Engineer: How does a small helical protein grip a surface where charged carboxylates lie close to greasy rings and prolines? Covering an acid costs it its water, while nonpolar groups are better off buried. That is the problem posed by this site on the tRNA threonylcarbamoyladenosine biosynthesis protein TsaE from Dethiobacter alkaliphilus.

The target sequence is: MEHVIYTHSEEETEQVAAELGKSLFPGAVVLLQGDLGAGKTVFARGVGQGLGVATHIQSPTFTLMNAHQGRIPFYHFDLYRLESEEELFELGMEEYLDGDGVSLLEWAEKFPEYFTLPVLQVTIEVLSATKRRLVLRAEAGPYEQVITALAAGGTKR

The starting binder, a 91-residue minibinder, is: MSLIEQYREASAEMRAAYREYRRLRRENGGEPETPREKELLARAKYYAVIRYELILALVAEAAENGLSLEDYGYQFPDGELFINLAILGNQ

The predicted pose of the binder on its target:
Amino acid sequence: MEHVIYTHSEEETEQVAAELGKSLFPGAVVLLQGDLGAGKTVFARGVGQGLGVATHIQSPTFTLMNAHQGRIPFYHFDLYRLESEEELFELGMEEYLDGDGVSLLEWAEKFPEYFTLPVLQVTIEVLSATKRRLVLRAEAGPYEQVITALAAGGTKR
Amino acid sequence: MSLIEQYREASAEMRAAYREYRRLRRENGGEPETPREKELLARAKYYAVIRYELILALVAEAAENGLSLEDYGYQFPDGELFINLAILGNQ
Repeated sequence: MEHVIYTHSEEETEQVAAELGKSLFPGAVVLLQGDLGAGKTVFARGVGQGLGVATHIQSPTFTLMNAHQGRIPFYHFDLYRLESEEELFELGMEEYLDGDGVSLLEWAEKFPEYFTLPVLQVTIEVLSATKRRLVLRAEAGPYEQVITALAAGGTKR
Repeated sequence: MSLIEQYREASAEMRAAYREYRRLRRENGGEPETPREKELLARAKYYAVIRYELILALVAEAAENGLSLEDYGYQFPDGELFINLAILGNQ
């Protein structure tokens, strides 16, 4: 399943992400793709907000992962600085992917063959200074239900 | 068997298959997947979907009764699971 949402500001992108976060479930994995400056951290803040995270959310580029507590534990990863799957193993990535928390991973496309369990893919495309195209893609029924719920509550073009 | 017990069993089956798959992939050094690795991944995906469907069913049941997952005794990853049997079908 694929669904497209357009946003016209950072606030709108964050709000879409917050609606997504309200629908996420224990063990959900979100792969977040987009160029530098596309709004990945804005999206991650929204997801955290939808999960009820009260702590400050910023990209963990240097820490590799920040853990937060919402209604479900929220693990925010940034894989930009990692160079190998061995580093993912040393980070304990397997335990996050098959665990009961929500994991949101920036730059996961660097390791295209590593993320083999069902995931939600979110791609942020820059259309202008304020406009973004959010592409949500999933193969598994539970993630498709999340996308369907978001589409029913959201504005299509 | 209760929905939470079914969830725990599906999660255990998923994790067993997935962790074995990951171990073999590390040993395989990036070569094409073997038939055994493909079987393990297929099994892991099968149980991943089942456990997600079970947790969504628990969420739906809790919402129908005006309750949270914690009221249903769902265990979060840090081990703060509270089982409240009085909420599930008791009234």

Analyst: None of these binders has been made or assayed, so every structure and outcome is computed. Each mutant is compared with the parent sequence, meaning the best design up to that point.

Engineer: Take the binder mutation Tyr74Val. This loop tyrosine only grazes the target's Pro26 and Asp100. What happens?

Analyst: The mutant is far less likely to bind, by the model, and has no reliable placement on the target. Such light contacts don't explain so large a loss. The ring may support the loop's shape, but that is a guess.

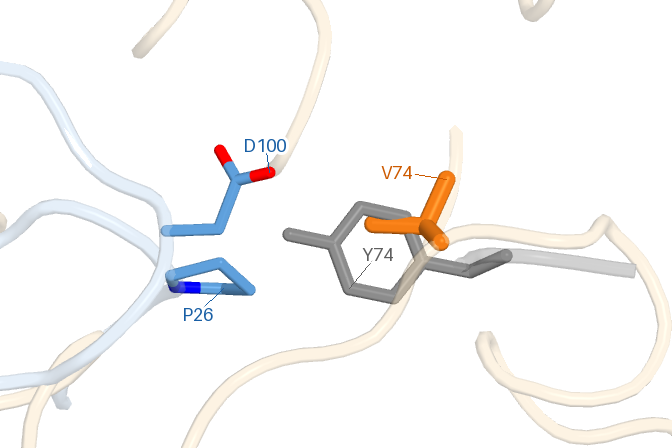
Tyr74Val is overlaid on the earlier design's pose near target Pro26 and Asp100, with the old side chain gray, the new one orange and target residues blue. In every panel, a dashed line is a polar contact in that particular model; the description keeps to bonds found in a majority of the models.

Engineer: What about Leu88Gln? That leucine is in a binder loop and makes no lasting contact with the target.

Analyst: It is predicted to bind better and becomes the parent sequence. Gln88 stays clear of the target too, but contacts appear elsewhere: binder Val49 meets target Pro142, binder Tyr52 hydrogen-bonds to target Gln145, and binder Phe82 rests against target Pro26. The effect seems indirect, perhaps because a polar side chain lets the loop settle differently.

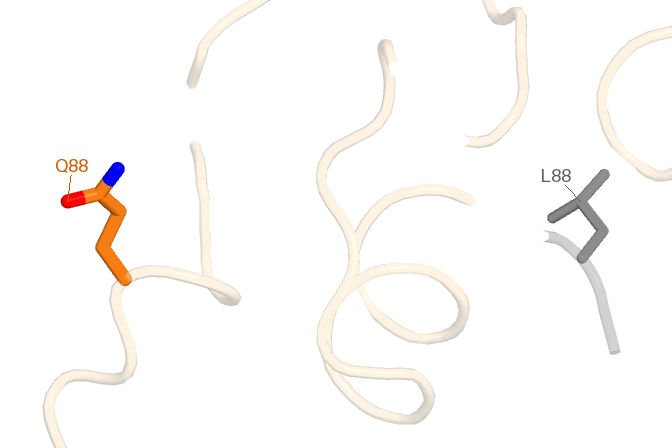
Leu88Gln is shown with the old binder overlaid on the new pose and no target residue near enough to draw.

Engineer: In the binder's first helix, Arg19 forms a salt bridge with the target's Asp98. How does Arg19Gly fare?

Analyst: It is a large predicted loss. Gly19 makes no contact, and the binder moves. Its Met14 reaches target Leu117 and its Tyr18 hydrogen-bonds to the backbone of target Tyr114 and Thr116. However, Tyr18 leaves target Glu94, and the salt bridges from binder Arg22 to target Glu85 and binder Arg26 to target Glu94 disappear. Arg19 probably helps align the helix with the acids, and flexible glycine may also weaken the helix itself.

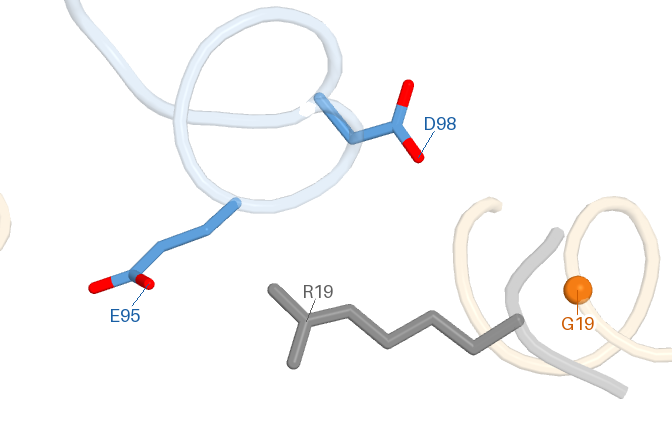
Arg19Gly is shown beside target Glu95 and Asp98.

Engineer: Farther along that helix, Arg26 lies against the target's Phe89 and pairs with its Glu94. What does Arg26Val do?

Analyst: It ranks far worse, and no dependable complex emerges. Arginine can lay its long side chain against a ring while offering its charge to an acid. Valine is short and neutral, so it presumably does neither job here.

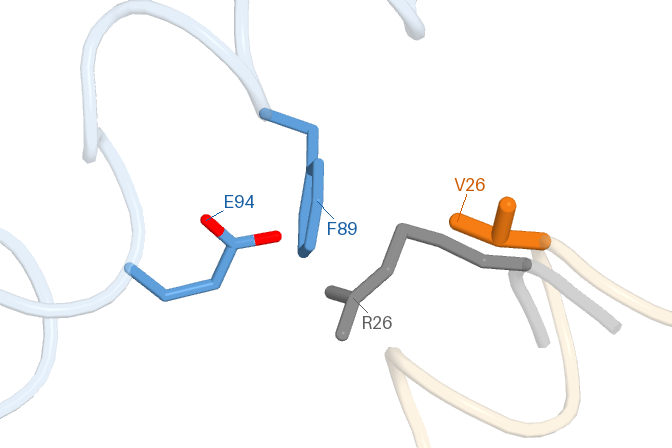
Arg26Val is shown with target Phe89 and Glu94.

Engineer: Tyr7, near the start of the same helix, hydrogen-bonds to the target's Asp100. Does Tyr7Trp help or hurt?

Analyst: It underperforms badly in silico, leaving the binder's position uncertain. Both residues are aromatic and can donate a hydrogen bond, but tryptophan is bulkier and holds its donor in a different place. The site likely depends on the reach and direction of the tyrosine hydroxyl.

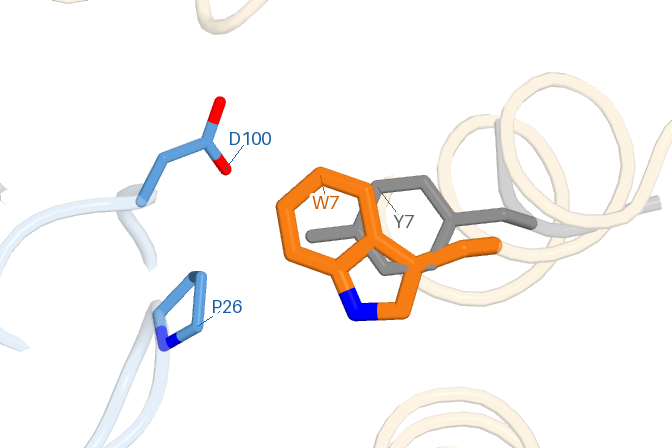
Tyr7Trp is shown near target Pro26 and Asp100.

Engineer: In the binder's second helix, Ala48 touches the target's Pro118. What comes of Ala48Phe?

Analyst: This mutant is more likely to bind, by the model, and is carried forward with Gln88 as the parent sequence. Phe48 keeps Pro118 and also reaches the target's Phe25, Pro142 and Tyr143. Nearby, binder Lys45 gains contact with Pro118, and binder Tyr52 nestles against target Gln145. The ring appears to fill a hydrophobic hollow that alanine leaves mostly empty, and aromatic faces sit well against prolines and other rings.

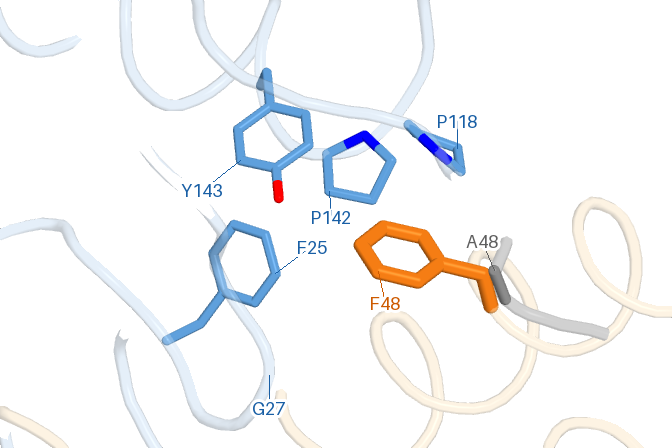
Ala48Phe is shown among target Phe25, Pro118, Pro142 and Tyr143.

Engineer: Back in the first helix, Tyr18 lies across the target's Glu94, Asp98 and Leu117. And with Tyr18Leu?

Analyst: It is predicted to bind worse. Leu18 retains Asp98 and Leu117 but loses Glu94, and the binder repositions. Its Met14 and Phe48 now touch Leu117, while its Arg22 leaves target Tyr114 and takes over the Asp98 salt bridge from Arg19. The longer, flatter tyrosine seems to span this partly polar surface better, so it stays.

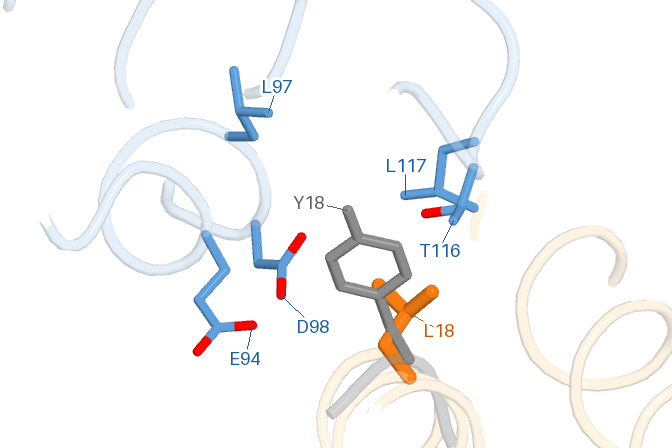
Tyr18Leu is shown with target Glu94, Leu97, Asp98, Thr116 and Leu117.

Engineer: The binder's Phe48 sits among target Phe25, Pro118, Pro142 and Tyr143. What is the result of Phe48Val?

Analyst: A large predicted loss. Val48 touches only Pro118, as alanine does. Being hydrophobic is apparently not enough, and the side chain must extend across the hollow. Valine's branching near the backbone also suits a helix less well.

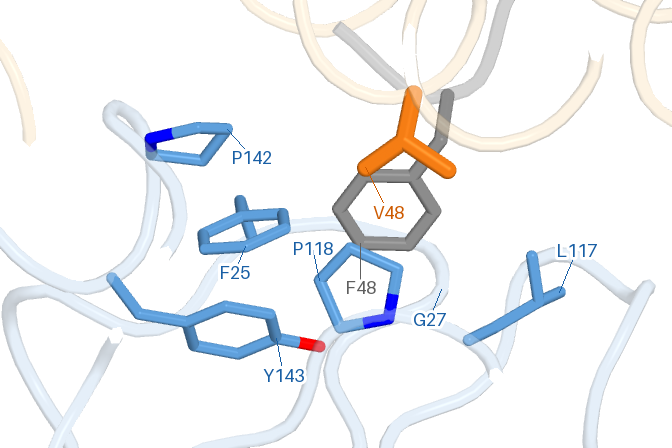
Phe48Val is shown among target Phe25, Leu117, Pro118, Pro142 and Tyr143.

Engineer: One helical turn on, binder Arg51 hydrogen-bonds to the backbone of target Gly99 and forms a salt bridge with Asp100. How about Arg51Asp?

Analyst: It ranks far worse, with no trustworthy binding arrangement. Aspartate is short, cannot donate that hydrogen bond and brings negative charge toward an acidic loop. Lost attraction and added repulsion probably both count.

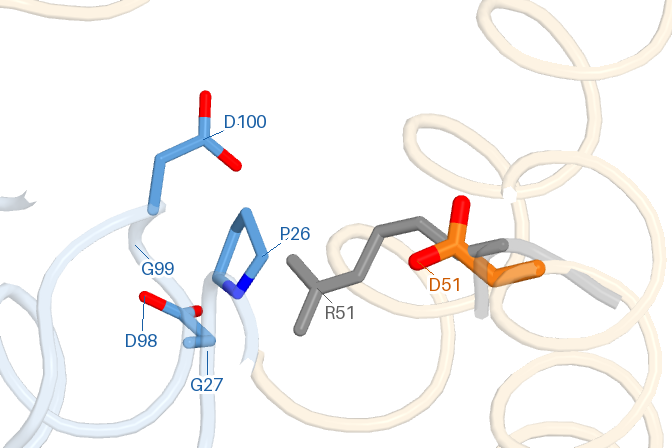
Arg51Asp is shown beside target Asp98, Gly99 and Asp100.

Engineer: Leu85, in a binder loop, has no persistent contact with the target. What does Leu85Gln bring?

Analyst: It ranks about level with the parent sequence and is not kept. The binder shifts, but Gln85 remains unengaged. Given the result at position 88, the predicted benefit of swapping a loop leucine for glutamine seems to depend on the position.

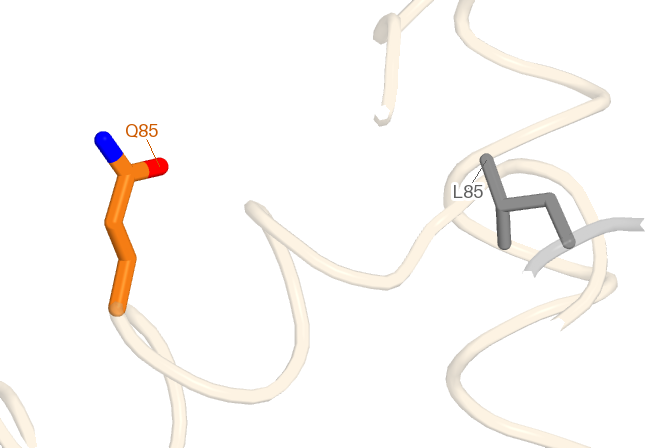
Leu85Gln is shown with the old binder overlaid on the new pose and no target residue within drawing range.

Engineer: In the current parent sequence, Leu56 of the second helix just brushes the target's Gln145. And Leu56Met?

Analyst: Predicted binding is essentially unchanged, so leucine stays. Met56 makes no regular contact with the target. This position probably lies at the rim, where a similar nonpolar side chain has little to gain or lose.

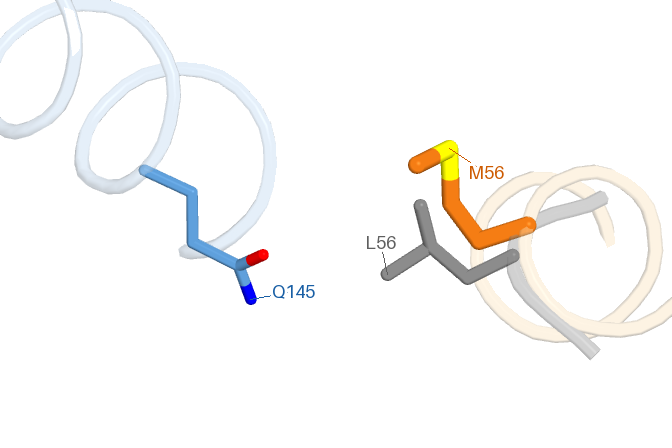
Leu56Met is shown near target Gln145.

Engineer: Ile50, in the same helix, does not engage the target. How does Ile50Leu compare?

Analyst: It performs about equally in silico and is set aside. Leu50 is also out of contact, and exchanging one isomer for another likely disturbs the binder very little.

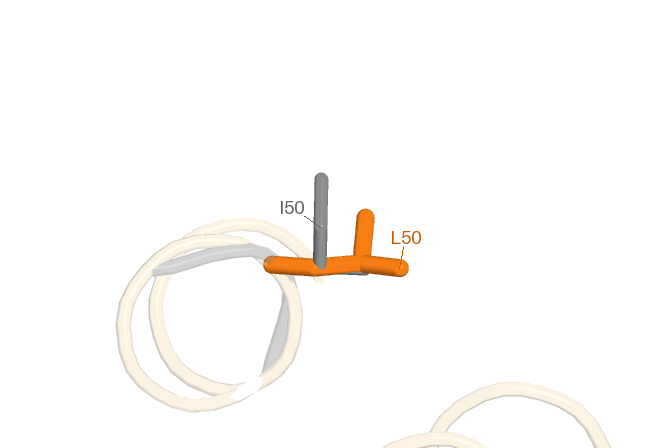
Ile50Leu is shown with no target residue close enough to draw.

Engineer: What about Arg19Pro, which replaces the binder's first-helix arginine that pairs with target Asp98?

Analyst: The mutant is much less likely to bind, by the model. Pro19 does not hold the target. Binder Tyr18 gains a hydrogen bond to target Thr116, but binder Tyr7 loses its bond to Asp100, and binder Met14 and Arg15 no longer press against Asp98. Proline and glycine both remove the salt bridge and both suit helices poorly, so these mutants cannot separate the value of charge from that of helix stability.

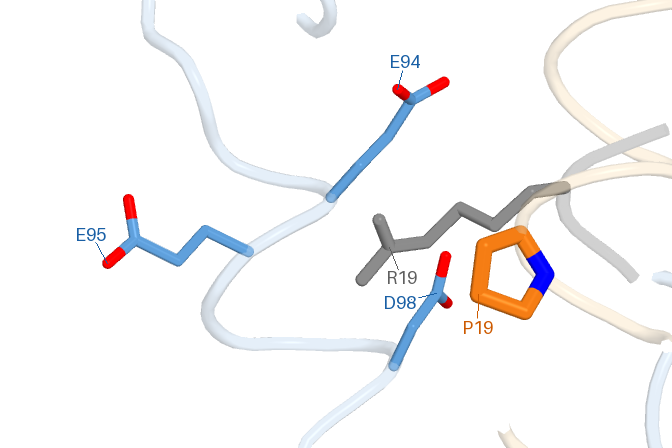
Arg19Pro is shown with target Glu94, Glu95 and Asp98.

Engineer: Pro35, in the binder's second helix, stays clear of the target. What follows from Pro35Glu?

Analyst: There is no appreciable predicted change, and the parent sequence stands. Glu35 makes no contact either. An added negative charge seems tolerable when it sits away from the target's acids.

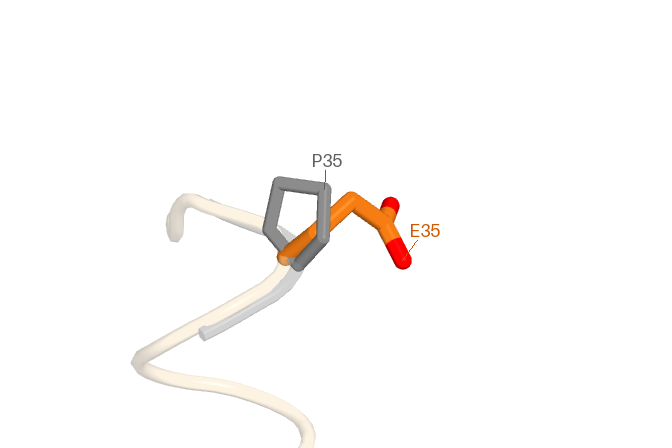
Pro35Glu is shown with no target residue nearby to draw.

Engineer: The binder's loop residue Phe76 rests against target Ile72, Pro73 and Asp100. How does Phe76Asn do?

Analyst: It ranks about the same and is not adopted. Asn76 gives up those contacts at no evident cost, which suggests that they contribute little. A residue can touch the target without carrying the interface.

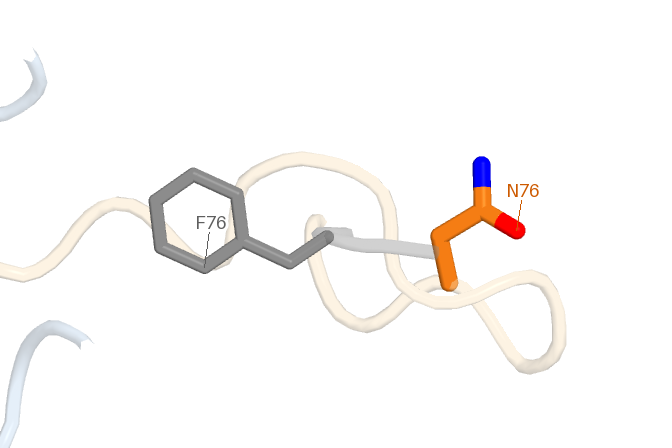
Phe76Asn is shown with the old binder overlaid on the new pose and no target residue near enough to draw.

Engineer: And Phe76Tyr, which adds a hydroxyl to that same ring beside Ile72, Pro73 and Asp100?

Analyst: It is predicted to bind about as well, so phenylalanine remains. Tyr76 keeps Pro73 and Asp100, loses Ile72 and gains no hydrogen bond to the target. Together with asparagine, it points to a permissive position.

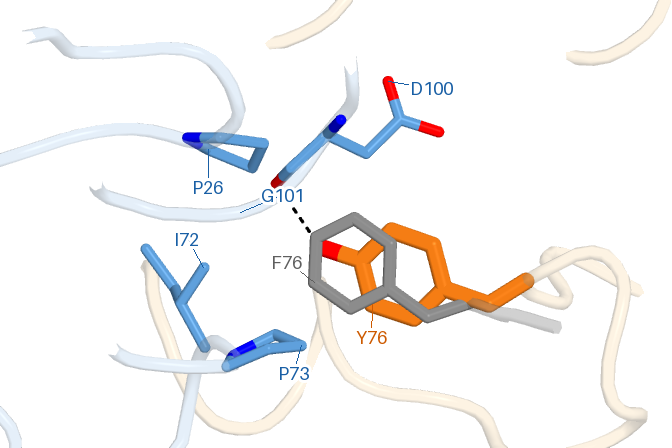
Phe76Tyr is shown with target Pro26, Ile72, Pro73 and Asp100.

Engineer: Which design is best overall?

Analyst: The one carrying Leu88Gln and Ala48Phe. It is predicted to bind far better than the starting binder, and its interface is modelled with confidence.

Its sequence is: MSLIEQYREASAEMRAAYREYRRLRRENGGEPETPREKELLARAKYYFVIRYELILALVAEAAENGLSLEDYGYQFPDGELFINLAIQGNQ

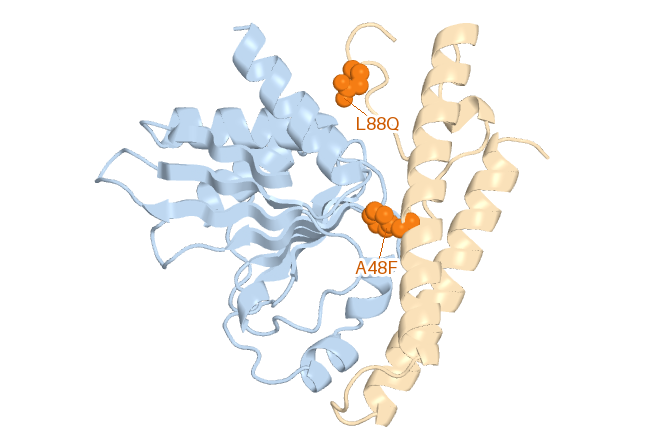
The final complex is shown with the target pale blue, the binder pale orange and the side chains that differ from the start as orange spheres.

Engineer: So what does this target want from a binder?

Analyst: The predictions favor long, positively charged side chains facing its acids: binder Arg19 at Asp98, Arg26 at Glu94 and Phe89, and Arg51 at Gly99 and Asp100. They favor tyrosine at binder position 7, donating a hydrogen bond to Asp100, and at 18, spanning Glu94, Asp98 and Leu117. At 48 they favor a large aromatic ring filling the hollow lined by target Phe25, Pro118, Pro142 and Tyr143. In the binder's loops, Tyr74 and Gln88 are preferred for reasons their own contacts don't reveal, while positions 35, 50, 56, 76 and 85 tolerate the substitutions tried.

They argue against shortening the side chains at 18, 26, 48 or 74, putting tryptophan at 7, facing the acidic loop with an acid at 51, and placing glycine or proline in the first helix at 19.